The target is thaumatin-like protein 2 from Prunus persica.

Target sequence: ATMSFKNNCPYTVWPASFGNPQLSTTGFELASQASFQLDTPVPWSGRFWARTRCSTDASGKFVCETADCDSGQLMCNGKTGIPPATLAEFTIAAGGGQDFYDVSLVDGFNLPMSVTPQGGTGTCKMGSCAANVNLVCPSELQKIGSDGSVVACLSACVKFGEPQYCCTPPQETKEKCPPTNYSQIFHEQCPDAYSYAFDDNKGLFTCSGGPNYLITFCP

Starting minibinder sequence: KLLDDNMRAYRKDLDDGSSYLLVDMGGLLLLFVIEDGTIYAAIYDDDGNVMFTEDEVEDVVDISELDEVDPEEVEDIFESAIPALHRLMRR

Structure prediction before any mutation:
Amino acid sequence: ATMSFKNNCPYTVWPASFGNPQLSTTGFELASQASFQLDTPVPWSGRFWARTRCSTDASGKFVCETADCDSGQLMCNGKTGIPPATLAEFTIAAGGGQDFYDVSLVDGFNLPMSVTPQGGTGTCKMGSCAANVNLVCPSELQKIGSDGSVVACLSACVKFGEPQYCCTPPQETKEKCPPTNYSQIFHEQCPDAYSYAFDDNKGLFTCSGGPNYLITFCP
Amino acid sequence: KLLDDNMRAYRKDLDDGSSYLLVDMGGLLLLFVIEDGTIYAAIYDDDGNVMFTEDEVEDVVDISELDEVDPEEVEDIFESAIPALHRLMRR
């Protein structure tokens, strides 16, 4: 599939990818109002995110204040983003089969994001978190940037690592792992994104027939 | 509804109380192993090669060993399995 990226943020972002097969482009710079395209193989399963506040440090290493992949360079080369990070997740089928996609806050939030199928058959609705969750982030979940501002918001799973937030054993079922006060904050801001692992009603989207996808930062 | 009528689903219940659910998406195969209320996942391409798998998914499952079922019969299980799919992609 062709993945198009549009940066509507007033700041530069550095999108990144992780997936199987690994893409030839695992990281790039995207200035405000710029666009970029890449192709995935089919089938493909993986995710995209955007790093923010990236620069080259004194030792020559490329580092980012949010969602850094710890590669030391622009390309992530098979490494994933360090939470918190807003994720766009995909399972792309061959042969015109059904694709699954979502915007997920299970690893937290760093910037608003949407995923829009272009073409396709079936429901094919936009998944999104268009609100700036940083503005309502509880103090204990805030990631503070070098300038003192809130640059990202951890999920409770990322912050505390406990089964009630991560929905891991012994709370590994929908019945044992209800929404929490923390996941409700994310859900109220972004009802069309995963706010925690079992947000199945609203977070996961499908589209068939080999559509392309538009990923918009700050939609 | 996550499973549409064009997808094919296969199931096998084992004597120890565990079960397999395989979903053919028309270009990917999703395998779920359900053990003691926990669901583990793997993703295979349409040639049967492993794309992603959890360590707890011990074997490649032959579709011929599973019984085809109506996708609507397994929709609730599939919804419960979504976190396992997300877990695969965080590796």
């Amino acid at each position: 599939a062709t993945m198009s990226f549009k940066n509507n943020c007033p700041y530069t972002v550095w999108p990144a990818s992780f997936g199987n097969p690994q893409l030839s482009t695992t990281g790039f710079e995207l200035a405000s109002q710029a666009s970029f395209q890449l192709d995935t193989p089919v089938p493909w399963s993986g995710r995209f995110w955007a790093r923010t506040r990236c620069s080259t440090d004194a030792s020559g290493k490329f580092v980012c204040e949010t969602a850094d992949c710890d590669s030391g360079q622009l390309m992530c080369n098979g490494k994933t983003g360090i939470p918190p990070a807003t994720l766009a997740e995909f399972t792309i089928a061959a042969g015109g089969g059904q694709d699954f996609y979502d915007v997920s806050l299970v690893d937290g939030f760093n910037l608003p994001m949407s995923v829009t199928p272009q073409g396709g058959t079936g429901t094919c609705k936009m998944g999104s978190c268009a609100a700036n969750v940083n503005l309502v982030c509880p103090s204990e979940l805030q990631k503070i940037g070098s300038d003192g501002s809130v640059v990202a918001c951890l999920s409770a799973c990322v912050k505390f690592g406990e089964p009630q937030y991560c929905c891991t054993p012994p709370q590994e079922t929908k019945e044992k792992c209800p929404p929490t006060n923390y996941s409700q904050i994310f859900h109220e801001q972004c009802p069309d994104a995963y706010s925690y692992a079992f947000d199945d009603n609203k977070g996961l989207f499908t589209c068939s027939g080999g559509p392309n996808y538009l990923i918009t930062f700050c939609p | 509804k996550l499973l549409d009528d064009n997808m094919r689903a296969y199931r096998k219940d084992l004597d120890d109380g565990s079960s397999y659910l395989l979903v053919d998406m028309g270009g990917l195969l999703l395998l779920f192993v359900i053990e003691d209320g926990t669901i583990y996942a793997a993703i295979y391409d349409d040639d049967g090669n492993v794309m992603f798998t959890e360590d707890e998914v011990e074997d490649v499952v032959d579709i011929s060993e599973l019984d085809e079922v109506d996708p609507e019969e397994v929709e609730d299980i599939f919804e419960s399995a979504i976190p396992a799919l997300h877990r695969l992609m965080r590796r």

Every structure and outcome here is a computer prediction, not a laboratory measurement.

## Round 1: positions 86 and 89

Predicted binding improves slightly after changing the binder's His86 to Leu and Met89 to Ile, both in its helix. Leu86 stays against target Tyr194 but gives up the histidine's hydrogen bond to target Asp102. Ile89 loses contact with target Gly46 and keeps a backbone hydrogen bond to target Arg47, which binder Arg90 now also bonds. This round cannot separate the changes, and both enter the working design.

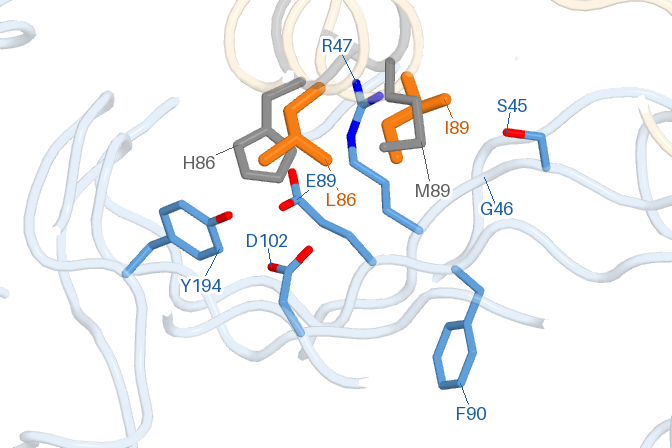
His86 to Leu and Met89 to Ile, with old side chains gray, new ones orange, and target residues including Arg47, Asp102 and Tyr194 blue. Throughout, dashed lines are the polar contacts of just the one model drawn; the text follows the consensus of the predictions, so the two can differ.

## Round 2: position 86

Returning Leu86 to His is about neutral for predicted affinity. The hydrogen bond to target Asp102 comes back, and either side chain reaches target Tyr194. That bond seems to offer no net advantage, which suggests the earlier gain comes from Ile89. Leu86 stays.

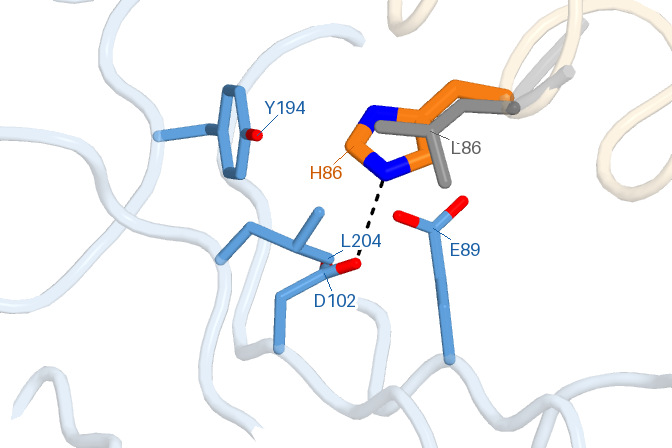
Leu86 to His, near target Asp102 and Tyr194.

## Round 3: position 28

The Leu28 to Ala variant is essentially no different from the working design in modelled binding. Leucine in this binder loop rests on target Pro43 and Thr91, whereas alanine only grazes Pro43. Either that nonpolar contact matters little, or shifts elsewhere compensate, such as a new hydrogen bond from binder Asp4 to target Ser208. Leu28 is retained.

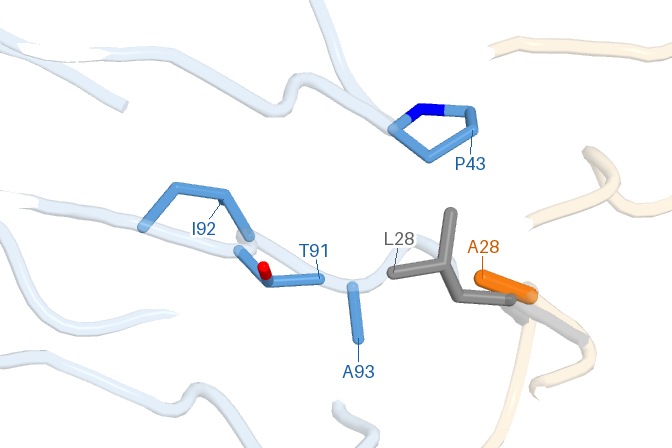
Leu28 to Ala, beside target Pro43, Thr91 and Ala93.

## Round 4: position 7

With Met7 to Val, the design is predicted to be a far better binder. Both side chains touch Gln98, on a target strand, but the surrounding binder loop engages it differently. Binder Leu2 and Asp4 gain backbone hydrogen bonds to Gln98, and Asp4 settles against it while losing its former side-chain bond. The compact, branched valine may let the loop sit more snugly on the strand. Val7 joins the working design.

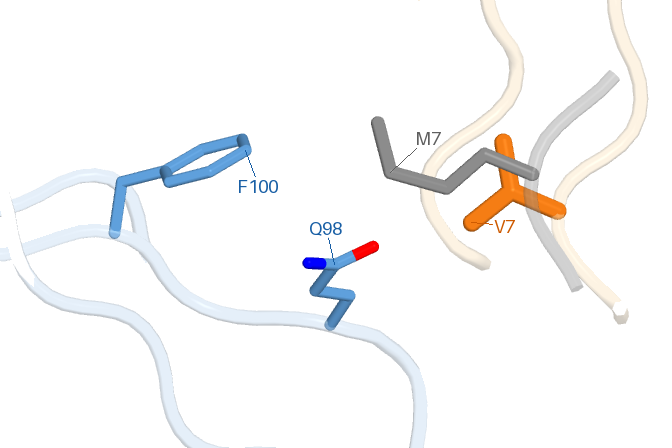
Met7 to Val, with target Gln98 and Phe100.

## Round 5: position 83

Computed binding falls sharply after changing Pro83 to Arg. The proline, in the binder's helix, lies against target Phe198, and with arginine the binder can no longer be placed reliably. A long, charged side chain may be a poor substitute for a small ring beside this aromatic residue. Pro83 stays.

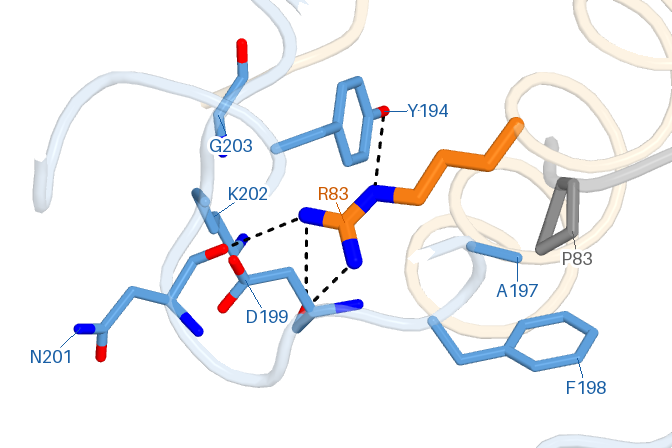
Pro83 to Arg, among target residues including Tyr194, Phe198 and Asp199.

## Round 6: position 83

The Pro83 to Ile substitution greatly reduces predicted affinity. Again, the proline's contact with target Phe198 gives way to an uncertain binding arrangement. Since isoleucine is nonpolar, charge alone cannot explain both losses. Proline's compact shape or its effect on the helix backbone is the likelier requirement, and it is kept.

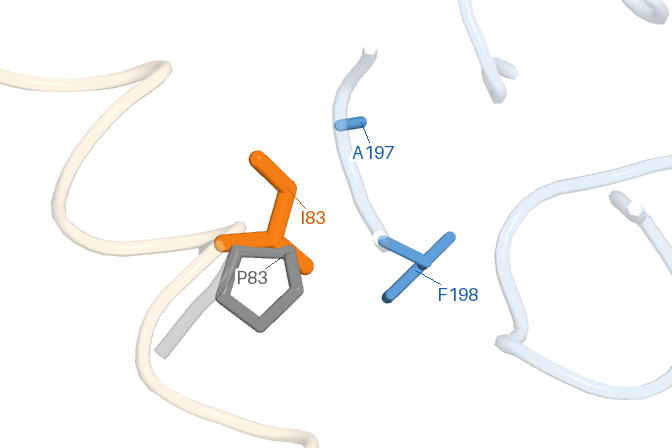
Pro83 to Ile, next to target Ala197 and Phe198.

## Round 7: position 89

The Ile89 to Met variant is expected to bind more weakly than the working design. Its own backbone hydrogen bond to target Arg47 persists, but the one from binder Arg91 disappears, as does the contact between binder Val7 and target Gln98. Isoleucine may position the helix end better than flexible methionine, consistent with the first two rounds. Ile89 remains.

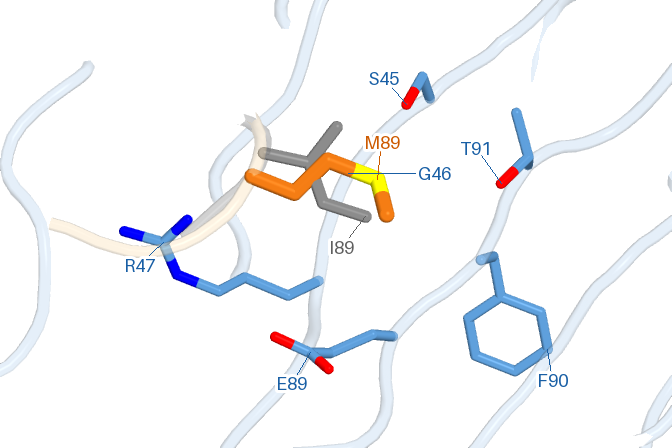
Ile89 to Met, near target Gly46, Arg47 and Thr91.

## Round 8: position 82

Changing Ile82 to Met gives a worse predicted binder. This helix position keeps touching target Leu204 and now also reaches target Phe100. Meanwhile, binder Glu79 comes near the similarly charged target Asp200, and binder Arg91 loses its backbone bond to target Arg47. Those costs may outweigh the added nonpolar contact, and the change is dropped.

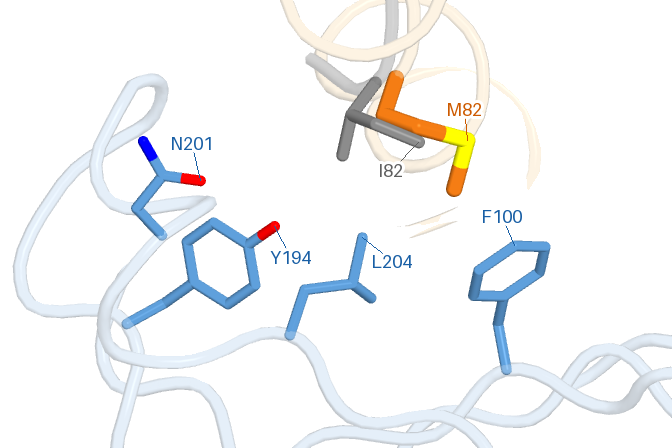
Ile82 to Met, with target Phe100, Tyr194 and Leu204.

## Round 9: position 82

Modelled binding is roughly unchanged after Ile82 to Leu. Leucine preserves the contact with target Leu204 and adds one with target Asp200. The site appears to accept either branched side chain of this size more readily than methionine. The working design keeps Ile82.

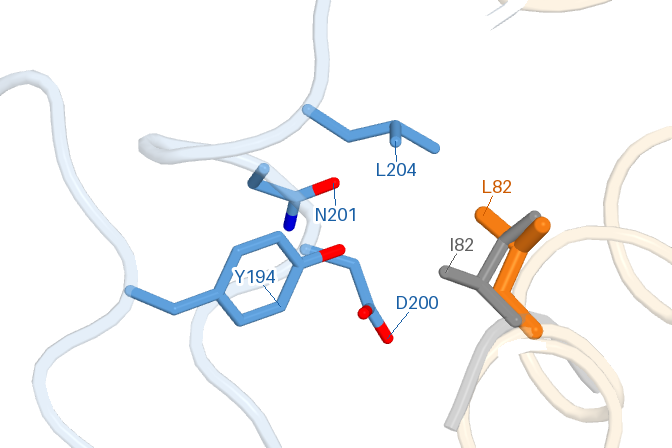
Ile82 to Leu, beside target Asp200, Asn201 and Leu204.

## Round 10: positions 7 and 82

Together, Val7 to Ser and Ile82 to Leu greatly reduce predicted affinity. Serine replaces valine's close contact with target Gln98 by a hydrogen bond, while Leu82 still meets target Leu204. Binder Arg91 also loses its backbone bond to target Arg47. Because Leu82 alone is neutral, serine is the likely cause, suggesting that position 7 needs nonpolar character as well as modest size. Neither change is kept.

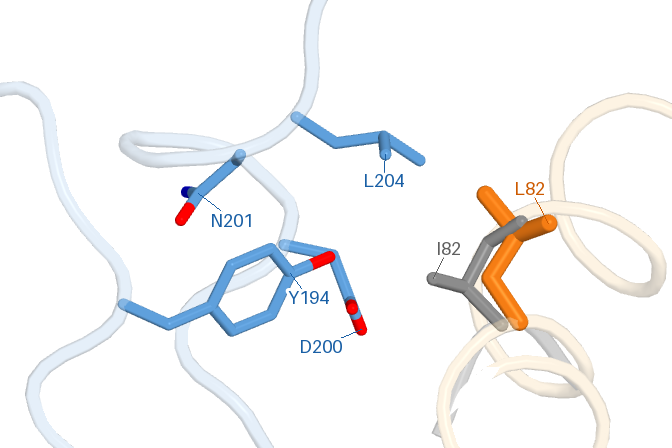
Ile82 to Leu in the paired variant, with target Tyr194, Asp200 and Leu204.

## Round 11: position 4

The Asp4 to Leu variant is a far weaker binder in the prediction. Aspartate in this loop lies against target Gln98, bonds to it through the backbone and hydrogen bonds to target Ser208. Leucine only brushes Gln98, and binder Leu3 and Asn6 take over the backbone bonding from Leu2 and Asp4. Losing the polar anchor seems to let the loop slip. Asp4 stays.

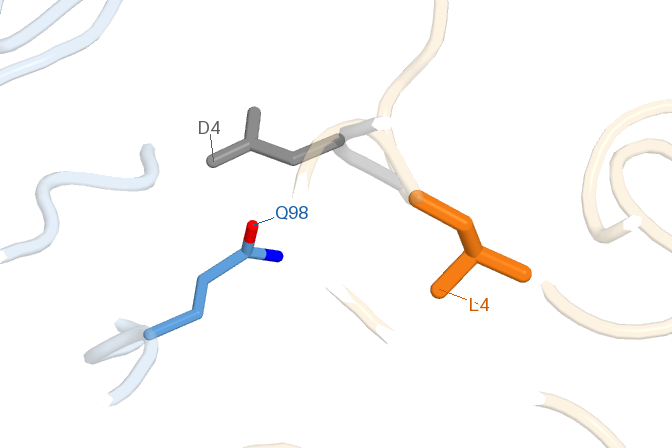
Asp4 to Leu beside target Gln98, with the old binder superimposed on the new pose.

## Round 12: positions 4 and 28

With Asp4 to Asn and Leu28 to Trp, the design is predicted to bind worse. Asn4 preserves the aspartate's contacts and adds a hydrogen bond to target Gln98. Trp28 leaves target Pro43, reaches target Phe100 and bonds to the Gln98 backbone. Nearby, binder Gly26 switches its backbone partner from target Ala94 to Gly97, and binder Val7 loses Gln98. The large ring may displace the loop, but neither change is tested alone, and neither is carried forward.

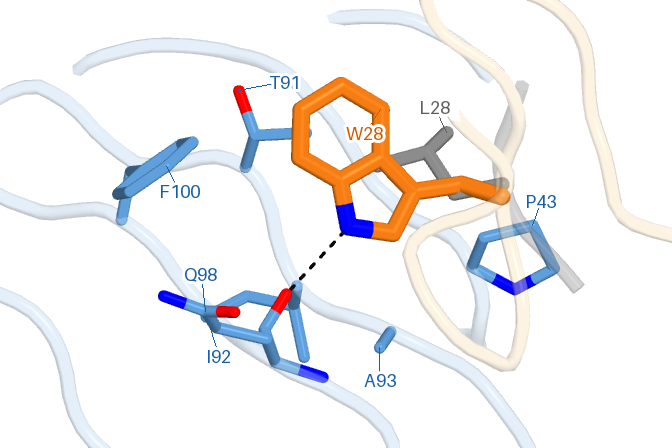
Leu28 to Trp, among target Pro43, Thr91, Ala93, Gln98 and Phe100.

## Round 13: position 26

Predicted binding declines after changing Gly26 to Ile. The glycine's backbone hydrogen bonds to that of target Ala94, while isoleucine instead leans on target Gly97. Glycine allows backbone angles that branched residues resist, which this binder loop may need. New salt bridges from binder Glu79 to target Lys174 and Lys202 do not rescue the variant, so Gly26 remains.

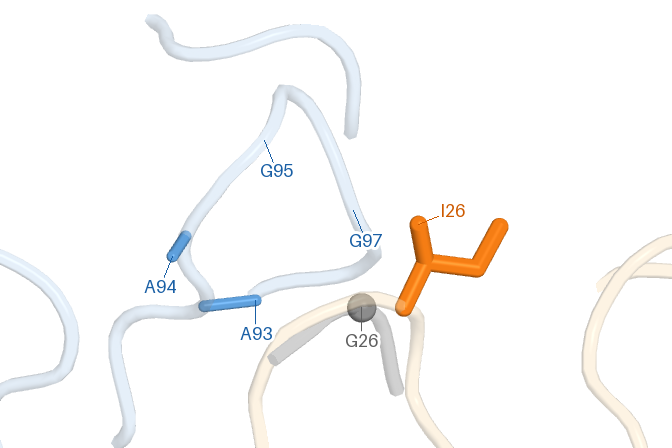
Gly26 to Ile, alongside target Ala93, Ala94, Gly95 and Gly97.

## Round 14: positions 4 and 89

The combination of Asp4 to Thr and Ile89 to Thr reduces computed affinity. Thr4 gains a hydrogen bond to target Gln98 but loses target Ser208, which binder Asn6 picks up. Thr89 adds a hydrogen bond to target Arg47, while binder Arg91 loses its backbone bond there. Either change could be responsible, and the new polar contacts may not repay the cost of shedding water. Both are set aside.

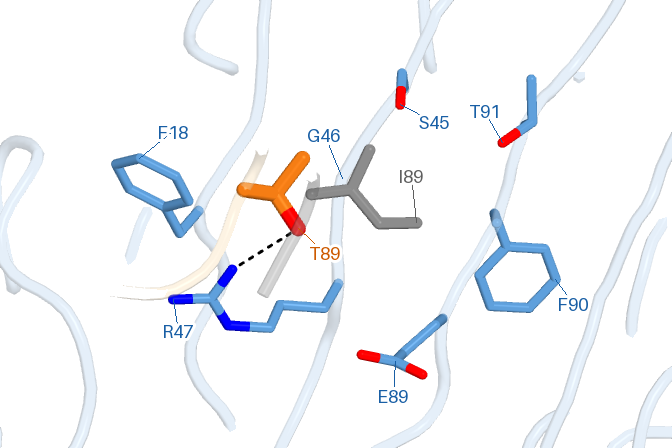
Ile89 to Thr, near target Phe18, Ser45 and Arg47.

## Round 15: position 90

The Arg90 to Met variant is predicted to be a stronger binder than the working design. Near the helix end, arginine forms a salt bridge with target Glu89 and a hydrogen bond with target Ser104. Methionine gives these up but keeps the backbone bond to target Arg47, stays against target Glu89 and Val106, and adds target Leu87 and Asp107. A flexible nonpolar chain may fit this patch without the cost of partly burying a charge. Met90 joins the working design.

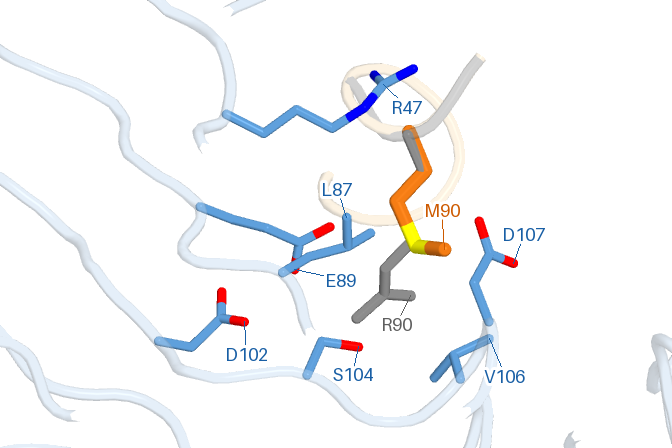
Arg90 to Met, with target Arg47, Leu87, Glu89, Ser104, Val106 and Asp107.

## Round 16: position 52

Changing Phe52 to Met gives a far worse predicted binder. From a binder strand, the phenylalanine covers target Phe18, Gly19, Asn20 and Ser45. With methionine, no dependable placement of the binder emerges. The broad, flat ring probably supplies a fit that a flexible hydrophobic chain cannot, and Phe52 is retained.

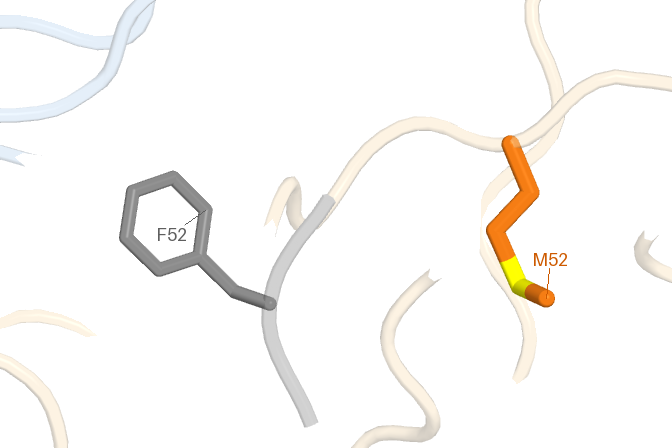
Phe52 to Met, with the old binder superimposed on the new pose and no target residue near enough to show.

## Round 17: positions 58 and 90

Modelled binding weakens after Glu58 to Asp and Met90 to Arg. Binder loop position 58 has no consistent target contact in either form. Arg90 recovers its polar bonds to target Glu89 and Ser104 but loses target Leu87 and Asp107, and binder Phe52 loses target Phe18 and Gly19. Given round 15, the arginine is the likely cause. Neither change is adopted.

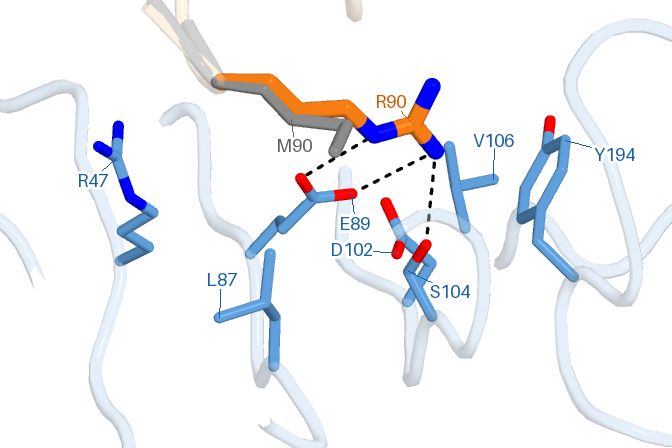
Met90 to Arg, near target Leu87, Glu89, Ser104 and Val106.

## Round 18: position 64

The Ser64 to Asp substitution is about neutral for predicted affinity. Neither residue at this binder loop position makes lasting contact with the target, which probably explains why the charge is tolerated. Contacts shift elsewhere, including around binder Ile89 and Met90, with no clear net effect. Ser64 stays.

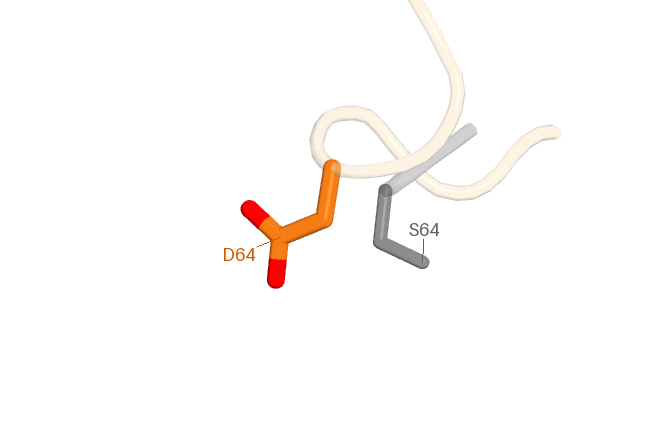
Ser64 to Asp, with no target residue close enough to show.

## The final design and what the target favors

The best design overall comes from round 15 and carries Met7 to Val, His86 to Leu, Met89 to Ile and Arg90 to Met. It is predicted to bind far better than the starting design, and its interface is modelled with confidence.

Final sequence: KLLDDNVRAYRKDLDDGSSYLLVDMGGLLLLFVIEDGTIYAAIYDDDGNVMFTEDEVEDVVDISELDEVDPEEVEDIFESAIPALLRLIMR

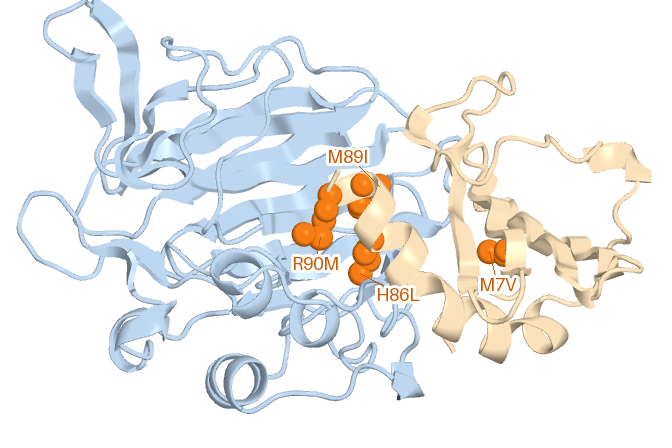
The final complex, with the target pale blue, the binder pale orange and side chains that differ from the start as orange spheres.

Around target Gln98, the predictions favor binder loops held by backbone hydrogen bonds from Leu2, Asp4 and Met25. Position 7 does best with compact, nonpolar valine, and position 4 with aspartate, which also reaches target Ser208. Glycine is favored at 26, opposite target Ala94, while position 28 tolerates trimming to alanine.

On the binder's strand, the predictions favor an aromatic ring at 52, across target Phe18 to Asn20. Along the helix, they favor isoleucine or leucine at 82 against target Leu204, proline at 83 against target Phe198, and leucine or histidine at 86 against target Tyr194. The helix end does best with isoleucine at 89 and methionine at 90, both making backbone bonds to target Arg47.

The changes to avoid most are those with the largest predicted losses: replacing binder Pro83 or Phe52, putting leucine at 4 and, probably, putting serine at 7. An added hydrogen bond or salt bridge is a poor guide here, since several variants gain one and still fare worse. The predictions appear to favor side chains whose shape fits the surface and leaves the backbone bonds in place.